Researcher: The target is a bacterial NADH:ubiquinone oxidoreductase intermediate-associated protein 30 domain-containing protein.

Target sequence: MTIRRRIPLTGTWTVVNDGVMGGRSTSTVQEDPTGTIVFAGDVSLENNGGFASVRLPIAESDLSAFGGLRLRLRGDGNRYQIRLRTDDRFDGIAYSARFQTTGDWETVEIPYAAFEPTFRGVRPRGAPPLDPSRIRQLGFLIADEQAGPFRLEVADLSAYVVNTAPH

Starting minibinder: MKTDEEYVKMLLKLAKKKGLPKISKAHANSMVELVKKYLKKYDKDDPYKIADAAQSEFFEKYQVDDGSPSAQVLNELIESALYSMIGEQ

Backbone model:
Amino acid sequence: MTIRRRIPLTGTWTVVNDGVMGGRSTSTVQEDPTGTIVFAGDVSLENNGGFASVRLPIAESDLSAFGGLRLRLRGDGNRYQIRLRTDDRFDGIAYSARFQTTGDWETVEIPYAAFEPTFRGVRPRGAPPLDPSRIRQLGFLIADEQAGPFRLEVADLSAYVVNTAPH
Amino acid sequence: MKTDEEYVKMLLKLAKKKGLPKISKAHANSMVELVKKYLKKYDKDDPYKIADAAQSEFFEKYQVDDGSPSAQVLNELIESALYSMIGEQ
Repeated sequence: MTIRRRIPLTGTWTVVNDGVMGGRSTSTVQEDPTGTIVFAGDVSLENNGGFASVRLPIAESDLSAFGGLRLRLRGDGNRYQIRLRTDDRFDGIAYSARFQTTGDWETVEIPYAAFEPTFRGVRPRGAPPLDPSRIRQLGFLIADEQAGPFRLEVADLSAYVVNTAPH
Repeated sequence: MKTDEEYVKMLLKLAKKKGLPKISKAHANSMVELVKKYLKKYDKDDPYKIADAAQSEFFEKYQVDDGSPSAQVLNELIESALYSMIGEQ
């Protein structure tokens, strides 16, 4: 009934925080042998800061047969964003969806339609919807004025679809 | 015509008005330099191309994520520098 395709989280993660513009947020990403990643750090609102993020280039594959992304994760009660990019640009359109976390391991499902485009801090009206056939970058971000320590563990990411087609 | 220093002062004042009072002189100078670079490279009849190039290089140089609370204002400052320069010519 649910058809899934795993998206590997292994690879070279890049930390992109607010420090170059003078912010004081810190973060790391660690990867264990099972492919679980831990995105953790401390968000500071000082000096026009207030975010921490990590990015991973992913192998191009056509995920348009699926309806969304499924994560197995454990957060800390903070709200996070998953970010998708359909090109290799640093500053291209990011398709973002927010998800609330608890303190427990949980499964979060995010339909493609829930991803909203952002571009250089603006929500562009004319941006195309997310094209799941062209996803090239994956990321996680914490912002929304959530100062203090944070920790997000992500054990699995997959594209999913619930097969509900009649006949 | 404004000098580079006058553009920098304009941008710092505008940044403060738009909620980024701590943007540095170095950041503002970089915006001015990038806008001038792409004005020289492209015809000013295509301001969107000039703005896009300057903004892209600034965001990459300073690793400005679009989720940053600063991103929109930084983008607007670069546009303001561009349109100020075009309007003086």

Modeller: All structures and outcomes here are computed predictions, with no binding measurements behind them.

Researcher: The first step is K22N with N75A. Binder K22, in a loop, hydrogen-bonds to target N47, and N75, in helix 4, lies against target R120. Should I worry about binding?

Modeller: No, it is predicted to improve, so this becomes the reference. N22 rests against N47, A75 has no steady contact, and binder F59 gains contact with target D91. The old contacts seem dispensable, though they don't explain the gain.

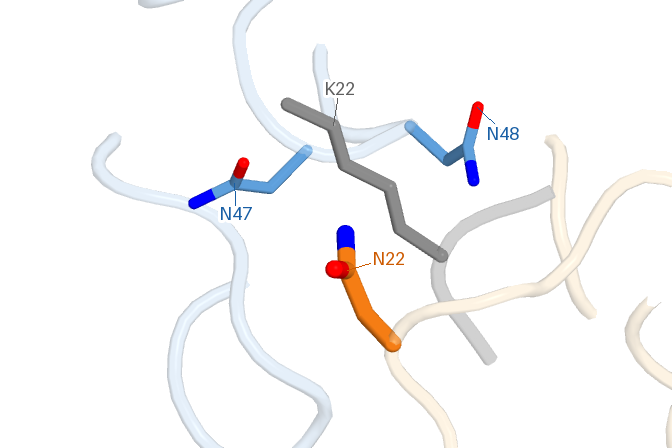
K22N beside target N47 and N48, with the old side chain gray, the new one orange and target residues blue. Throughout, dashed lines are the polar contacts of just the one model drawn; the discussion ignores those that don't recur across predictions.

Researcher: Next come G67R and Q72I. Binder G67, in a loop, grazes target F51, R83 and L141, while Q72, in helix 4, touches target V122. Is the effect positive, negative or null?

Modeller: Strongly negative in the prediction, with no reliable binding pose, so the reference stays. Arginine may be too bulky and too positive for a spot beside target R83, but Q72I could also contribute.

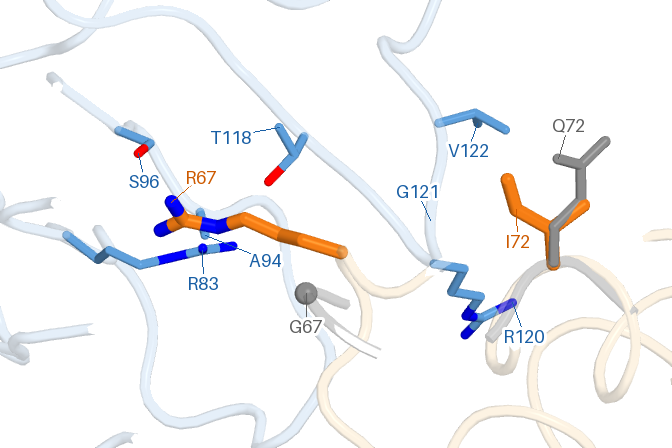
Q72I and G67R laid onto the earlier design's pose, near target R83, T118, R120 and V122.

Researcher: Do D52W and Y62I leave affinity intact? Both are in the binder's helix 3. D52 makes a salt bridge and a backbone hydrogen bond to target R120, and Y62 touches target V20.

Modeller: No, predicted affinity drops, and neither is kept. W52 lies against target F119, and I62 still touches V20. Binder E60 gains hydrogen bonds to the target backbone, but binder D65 loses its salt bridge to target R85. Giving up the charge pair with R120 is a plausible cost.

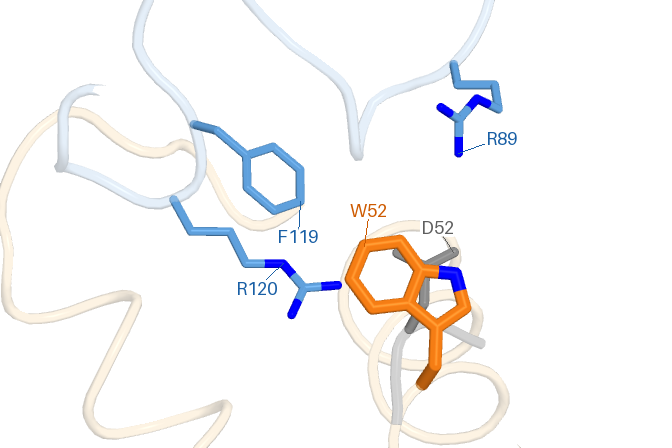
D52W with target R89, F119 and R120.

Researcher: Binder I23, in a loop, has no lasting target contact. Could I23L damage binding?

Modeller: It seems to leave predicted binding alone, so the reference is unchanged. L23 reaches target M21, but trading one hydrophobic isomer for another probably buries little extra surface.

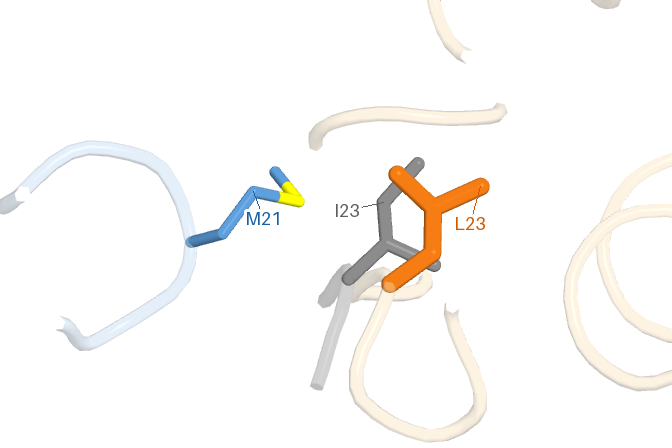
I23L beside target M21.

Researcher: Which way does S70V move affinity? Binder S70, in helix 4, only brushes target N48.

Modeller: Neither way appreciably, in the model, and it isn't kept. V70 settles against N48 and binder Q63 reaches target V20, while binder G19 loses a backbone hydrogen bond to N48. These changes may cancel.

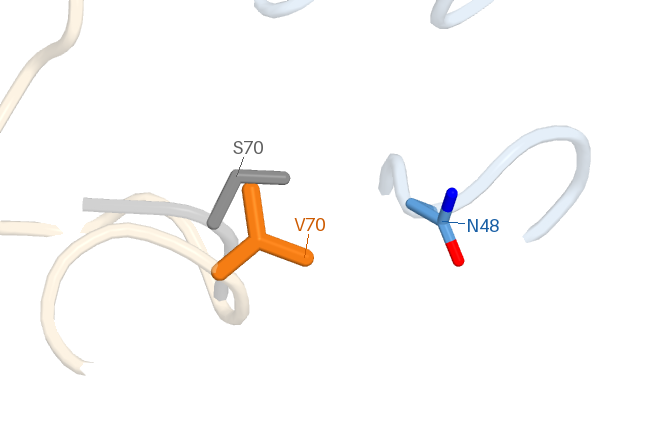
S70V beside target N48.

Researcher: Does affinity hold with H27N and E79D? Binder H27, in helix 2, just reaches target V20, and E79, in helix 4, has no steady contact.

Modeller: Yes, predicted affinity is about the same, and the reference stands. N27 touches target M21, while D79 stays clear of the target. A polar amide presumably offers that hydrophobic patch little more than histidine does.

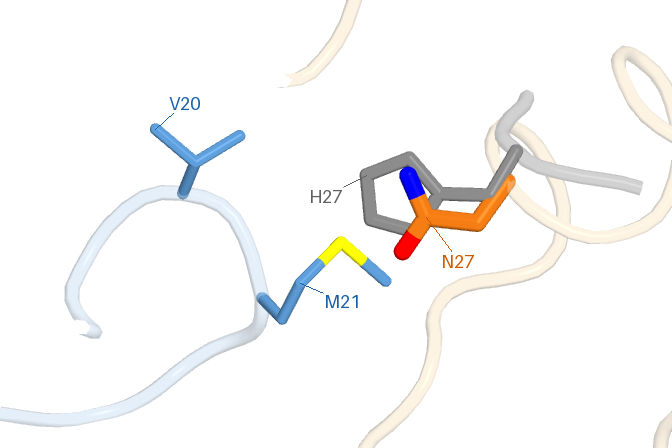
H27N with target V20 and M21.

Researcher: Binder Q72 still rests on target V122. Should Q72K worry me?

Modeller: No, it is predicted to strengthen binding and becomes the reference. K72 lies along both target G121 and V122. No salt bridge appears, so the benefit may come from lysine's long, flexible chain covering more of that loop.

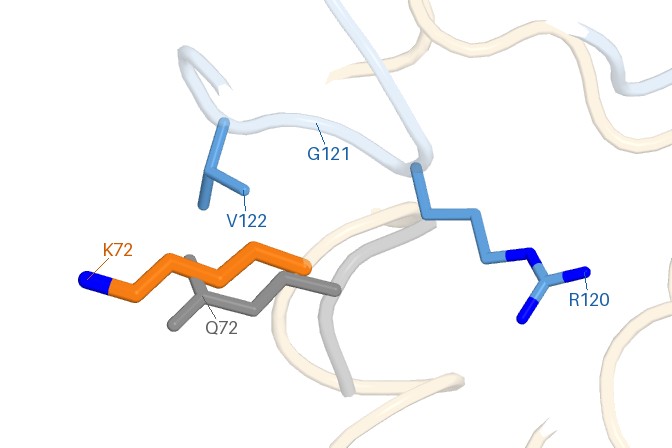
Q72K with target R120, G121 and V122.

Researcher: Are H27L and S68D together positive, negative or null? Binder H27 now touches target M21, and S68, in a loop, sits against target F51.

Modeller: Positive, by the prediction, and both join the reference. L27 meets target V20, and D68 stays on F51. Binder I23 reaches M21, binder P69 reaches F51, and binder L74 shifts from M21 to V20. Leucine plausibly suits this greasy patch, but neither mutation can take the credit alone.

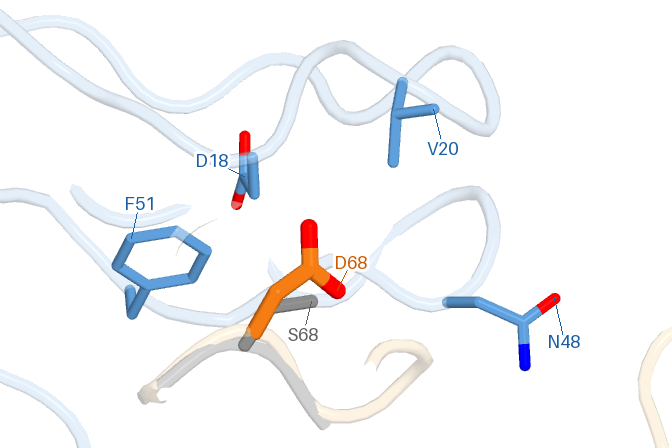
S68D among target D18, V20, N48 and F51.

Researcher: Does affinity survive I23L with D66S? Binder I23 now touches target M21. Binder D66, in a loop, forms salt bridges with target R83 and R85 and hydrogen-bonds to T118.

Modeller: Yes, it is predicted to be about level, so the reference stays. L23 keeps M21. S66 hydrogen-bonds to R83, touches target F119 and makes a backbone hydrogen bond with target G121. A small polar residue can apparently make up for the lost salt bridges.

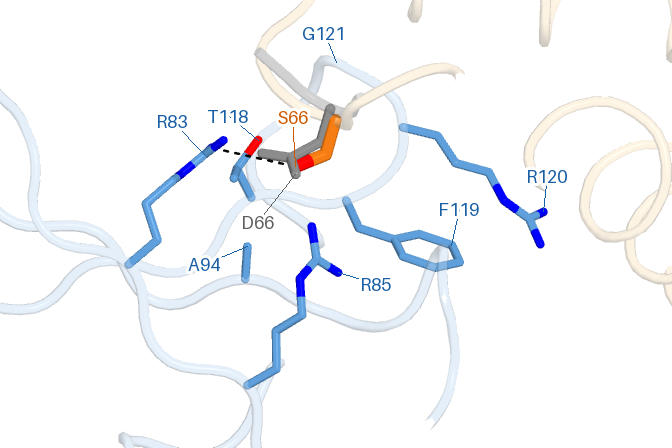
D66S with target R83, R85, T118, F119 and G121.

Researcher: Binder V64, in the same loop, sits against target V20. Might V64K wreck binding?

Modeller: Yes, predicted binding is far worse, with no dependable pose, and valine stays. Lysine probably forces a long, charged side chain into a hydrophobic contact where it would struggle to stay solvated.

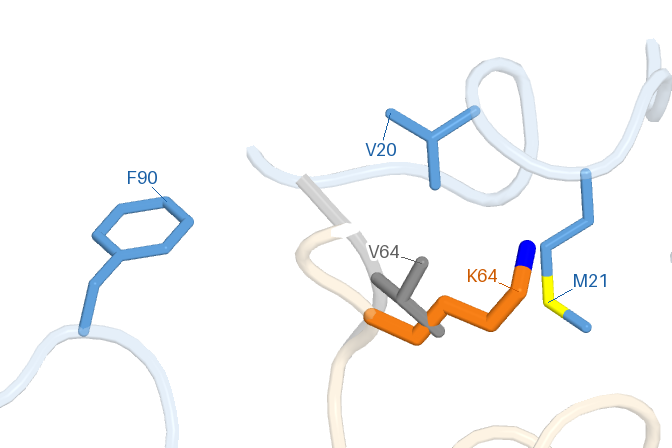
V64K near target V20, M21 and F90.

Researcher: What is the effect of D52E with D66E? Binder D52 pairs with target R120, and binder D66 with target R83, R85 and T118.

Modeller: Negative, as modelled, so both aspartates remain. E52 forms salt bridges with target R89 and R120, but loses the backbone hydrogen bond and approaches the like charge of target D91. E66 keeps R85, while losing R83 and the hydrogen bond to T118. With charge unchanged, extra length at either site is the likely problem.

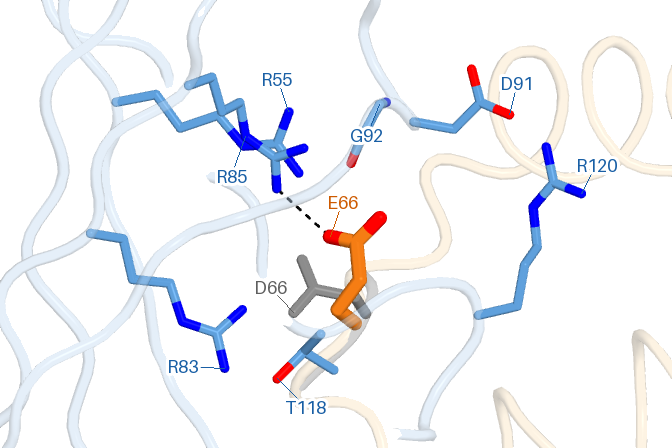
D66E with target R83, R85, T118 and R120.

Researcher: Do L20Y and Y62L preserve affinity? Binder L20, in a loop, touches target N48, and binder Y62 touches target V20.

Modeller: Yes, predicted affinity barely moves, and the reference holds. Y20 touches target M21 and N48 and hydrogen-bonds to the N48 backbone. L62 keeps V20, though binder L74 loses it. Both sites seem to allow some variety, unless a gain at one masks a loss at the other.

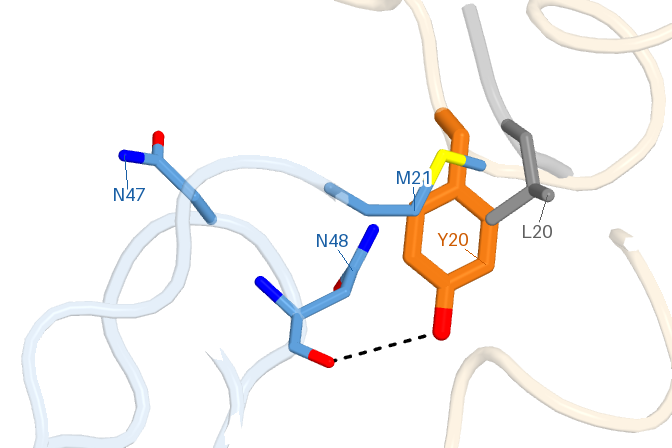
L20Y with target M21, N47 and N48.

Researcher: Should I be concerned about Q55D with Q63W? Binder Q55, in helix 3, lies against target R120 and hydrogen-bonds to it. Binder Q63, in a loop, touches target F90.

Modeller: Yes, binding is predicted to worsen sharply, with no trustworthy pose, so both are dropped. Aspartate might be too short to replace glutamine's contact, or tryptophan too large to fit. This step can't tell those apart.

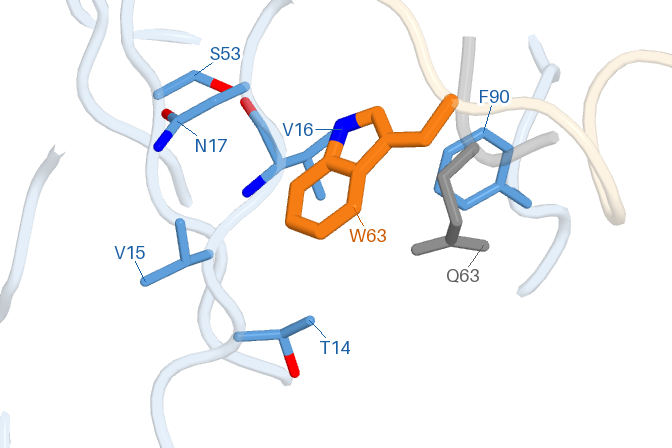
Q63W laid onto the earlier design's pose, near target V16, N17, S53 and F90.

Researcher: How do L20I and D65F affect affinity? Binder L20 touches target N48. Binder D65, in a loop, touches target V16 and F51 and forms salt bridges with R55, R83 and R85.

Modeller: Predicted affinity falls, and the reference stays. I20 moves to target M21. F65 contacts target V16, F51, S53, R83 and L141, but the salt bridges are gone. Hydrophobic contact probably can't repay leaving that arginine cluster without this countercharge, although L20I may share the blame.

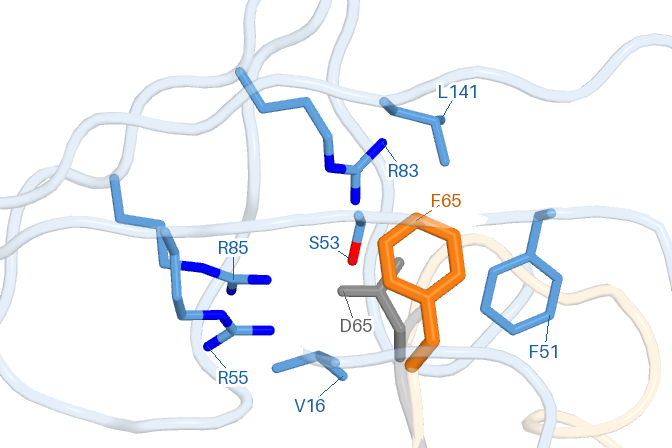
D65F among target V16, F51, R55, R83, R85 and L141.

Researcher: Is affinity intact with F59E and D66Y? Binder F59, in helix 3, lies against target R120, and binder D66 still bonds to target R83, R85 and T118.

Modeller: No, predicted affinity drops steeply, and neither is kept. E59 gains a salt bridge to R120 but sits close to the negative target D91. Y66 trades aspartate's bonds for contact with D91 and R120, and binder D65 loses R85. Since serine is tolerated at 66, bulk there or repulsion at 59 is a likelier cause than the lost charge alone.

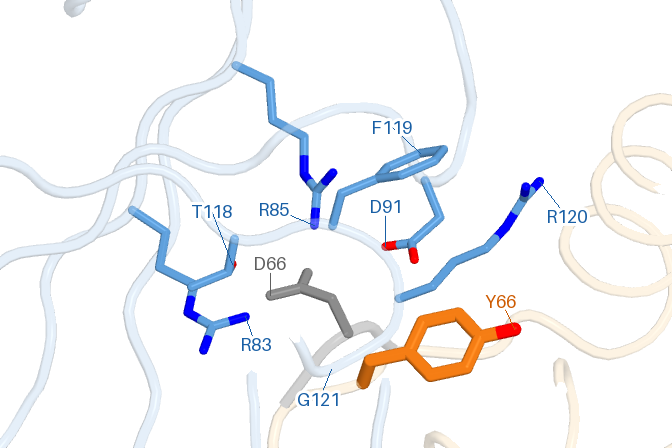
D66Y with target R83, R85, D91, T118 and R120.

Researcher: Which design comes out best overall?

Modeller: The one carrying K22N, H27L, S68D, Q72K and N75A. It has a confidently modelled interface and is predicted to bind far better than the start.

Final sequence: MKTDEEYVKMLLKLAKKKGLPNISKALANSMVELVKKYLKKYDKDDPYKIADAAQSEFFEKYQVDDGDPSAKVLAELIESALYSMIGEQ

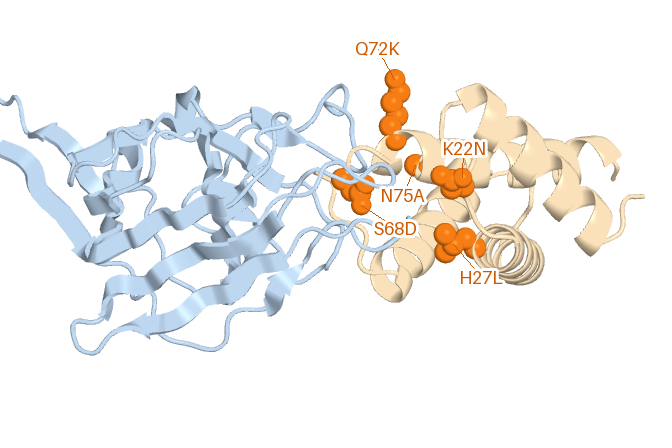
The whole final complex, with the target pale blue, the binder pale orange and side chains that differ from the start as orange spheres.

Researcher: So what does this target want from a binder?

Modeller: The predictions favor short acidic side chains facing its arginines: binder D65 against target R55, R83 and R85, and binder D52 against target R120. Binder position 66 suits something small and polar, either aspartate or serine. The best design also keeps Q55 and F59 on target R120, and lays K72 along target G121 and V122.

At target V20 and M21, they favor hydrophobic partners, above all binder V64, supported by I23, L27, Y62 and L74. Binder D68 and P69 cover target F51.

Avoid lysine at binder position 64. More tentatively, since these mutations come in pairs, avoid longer or bulkier residues at 52, 63, 66 and 67, an aromatic at 65, and acids at 55 or 59. Extra contacts alone don't reliably improve predicted binding, especially when they displace well-placed charge pairs.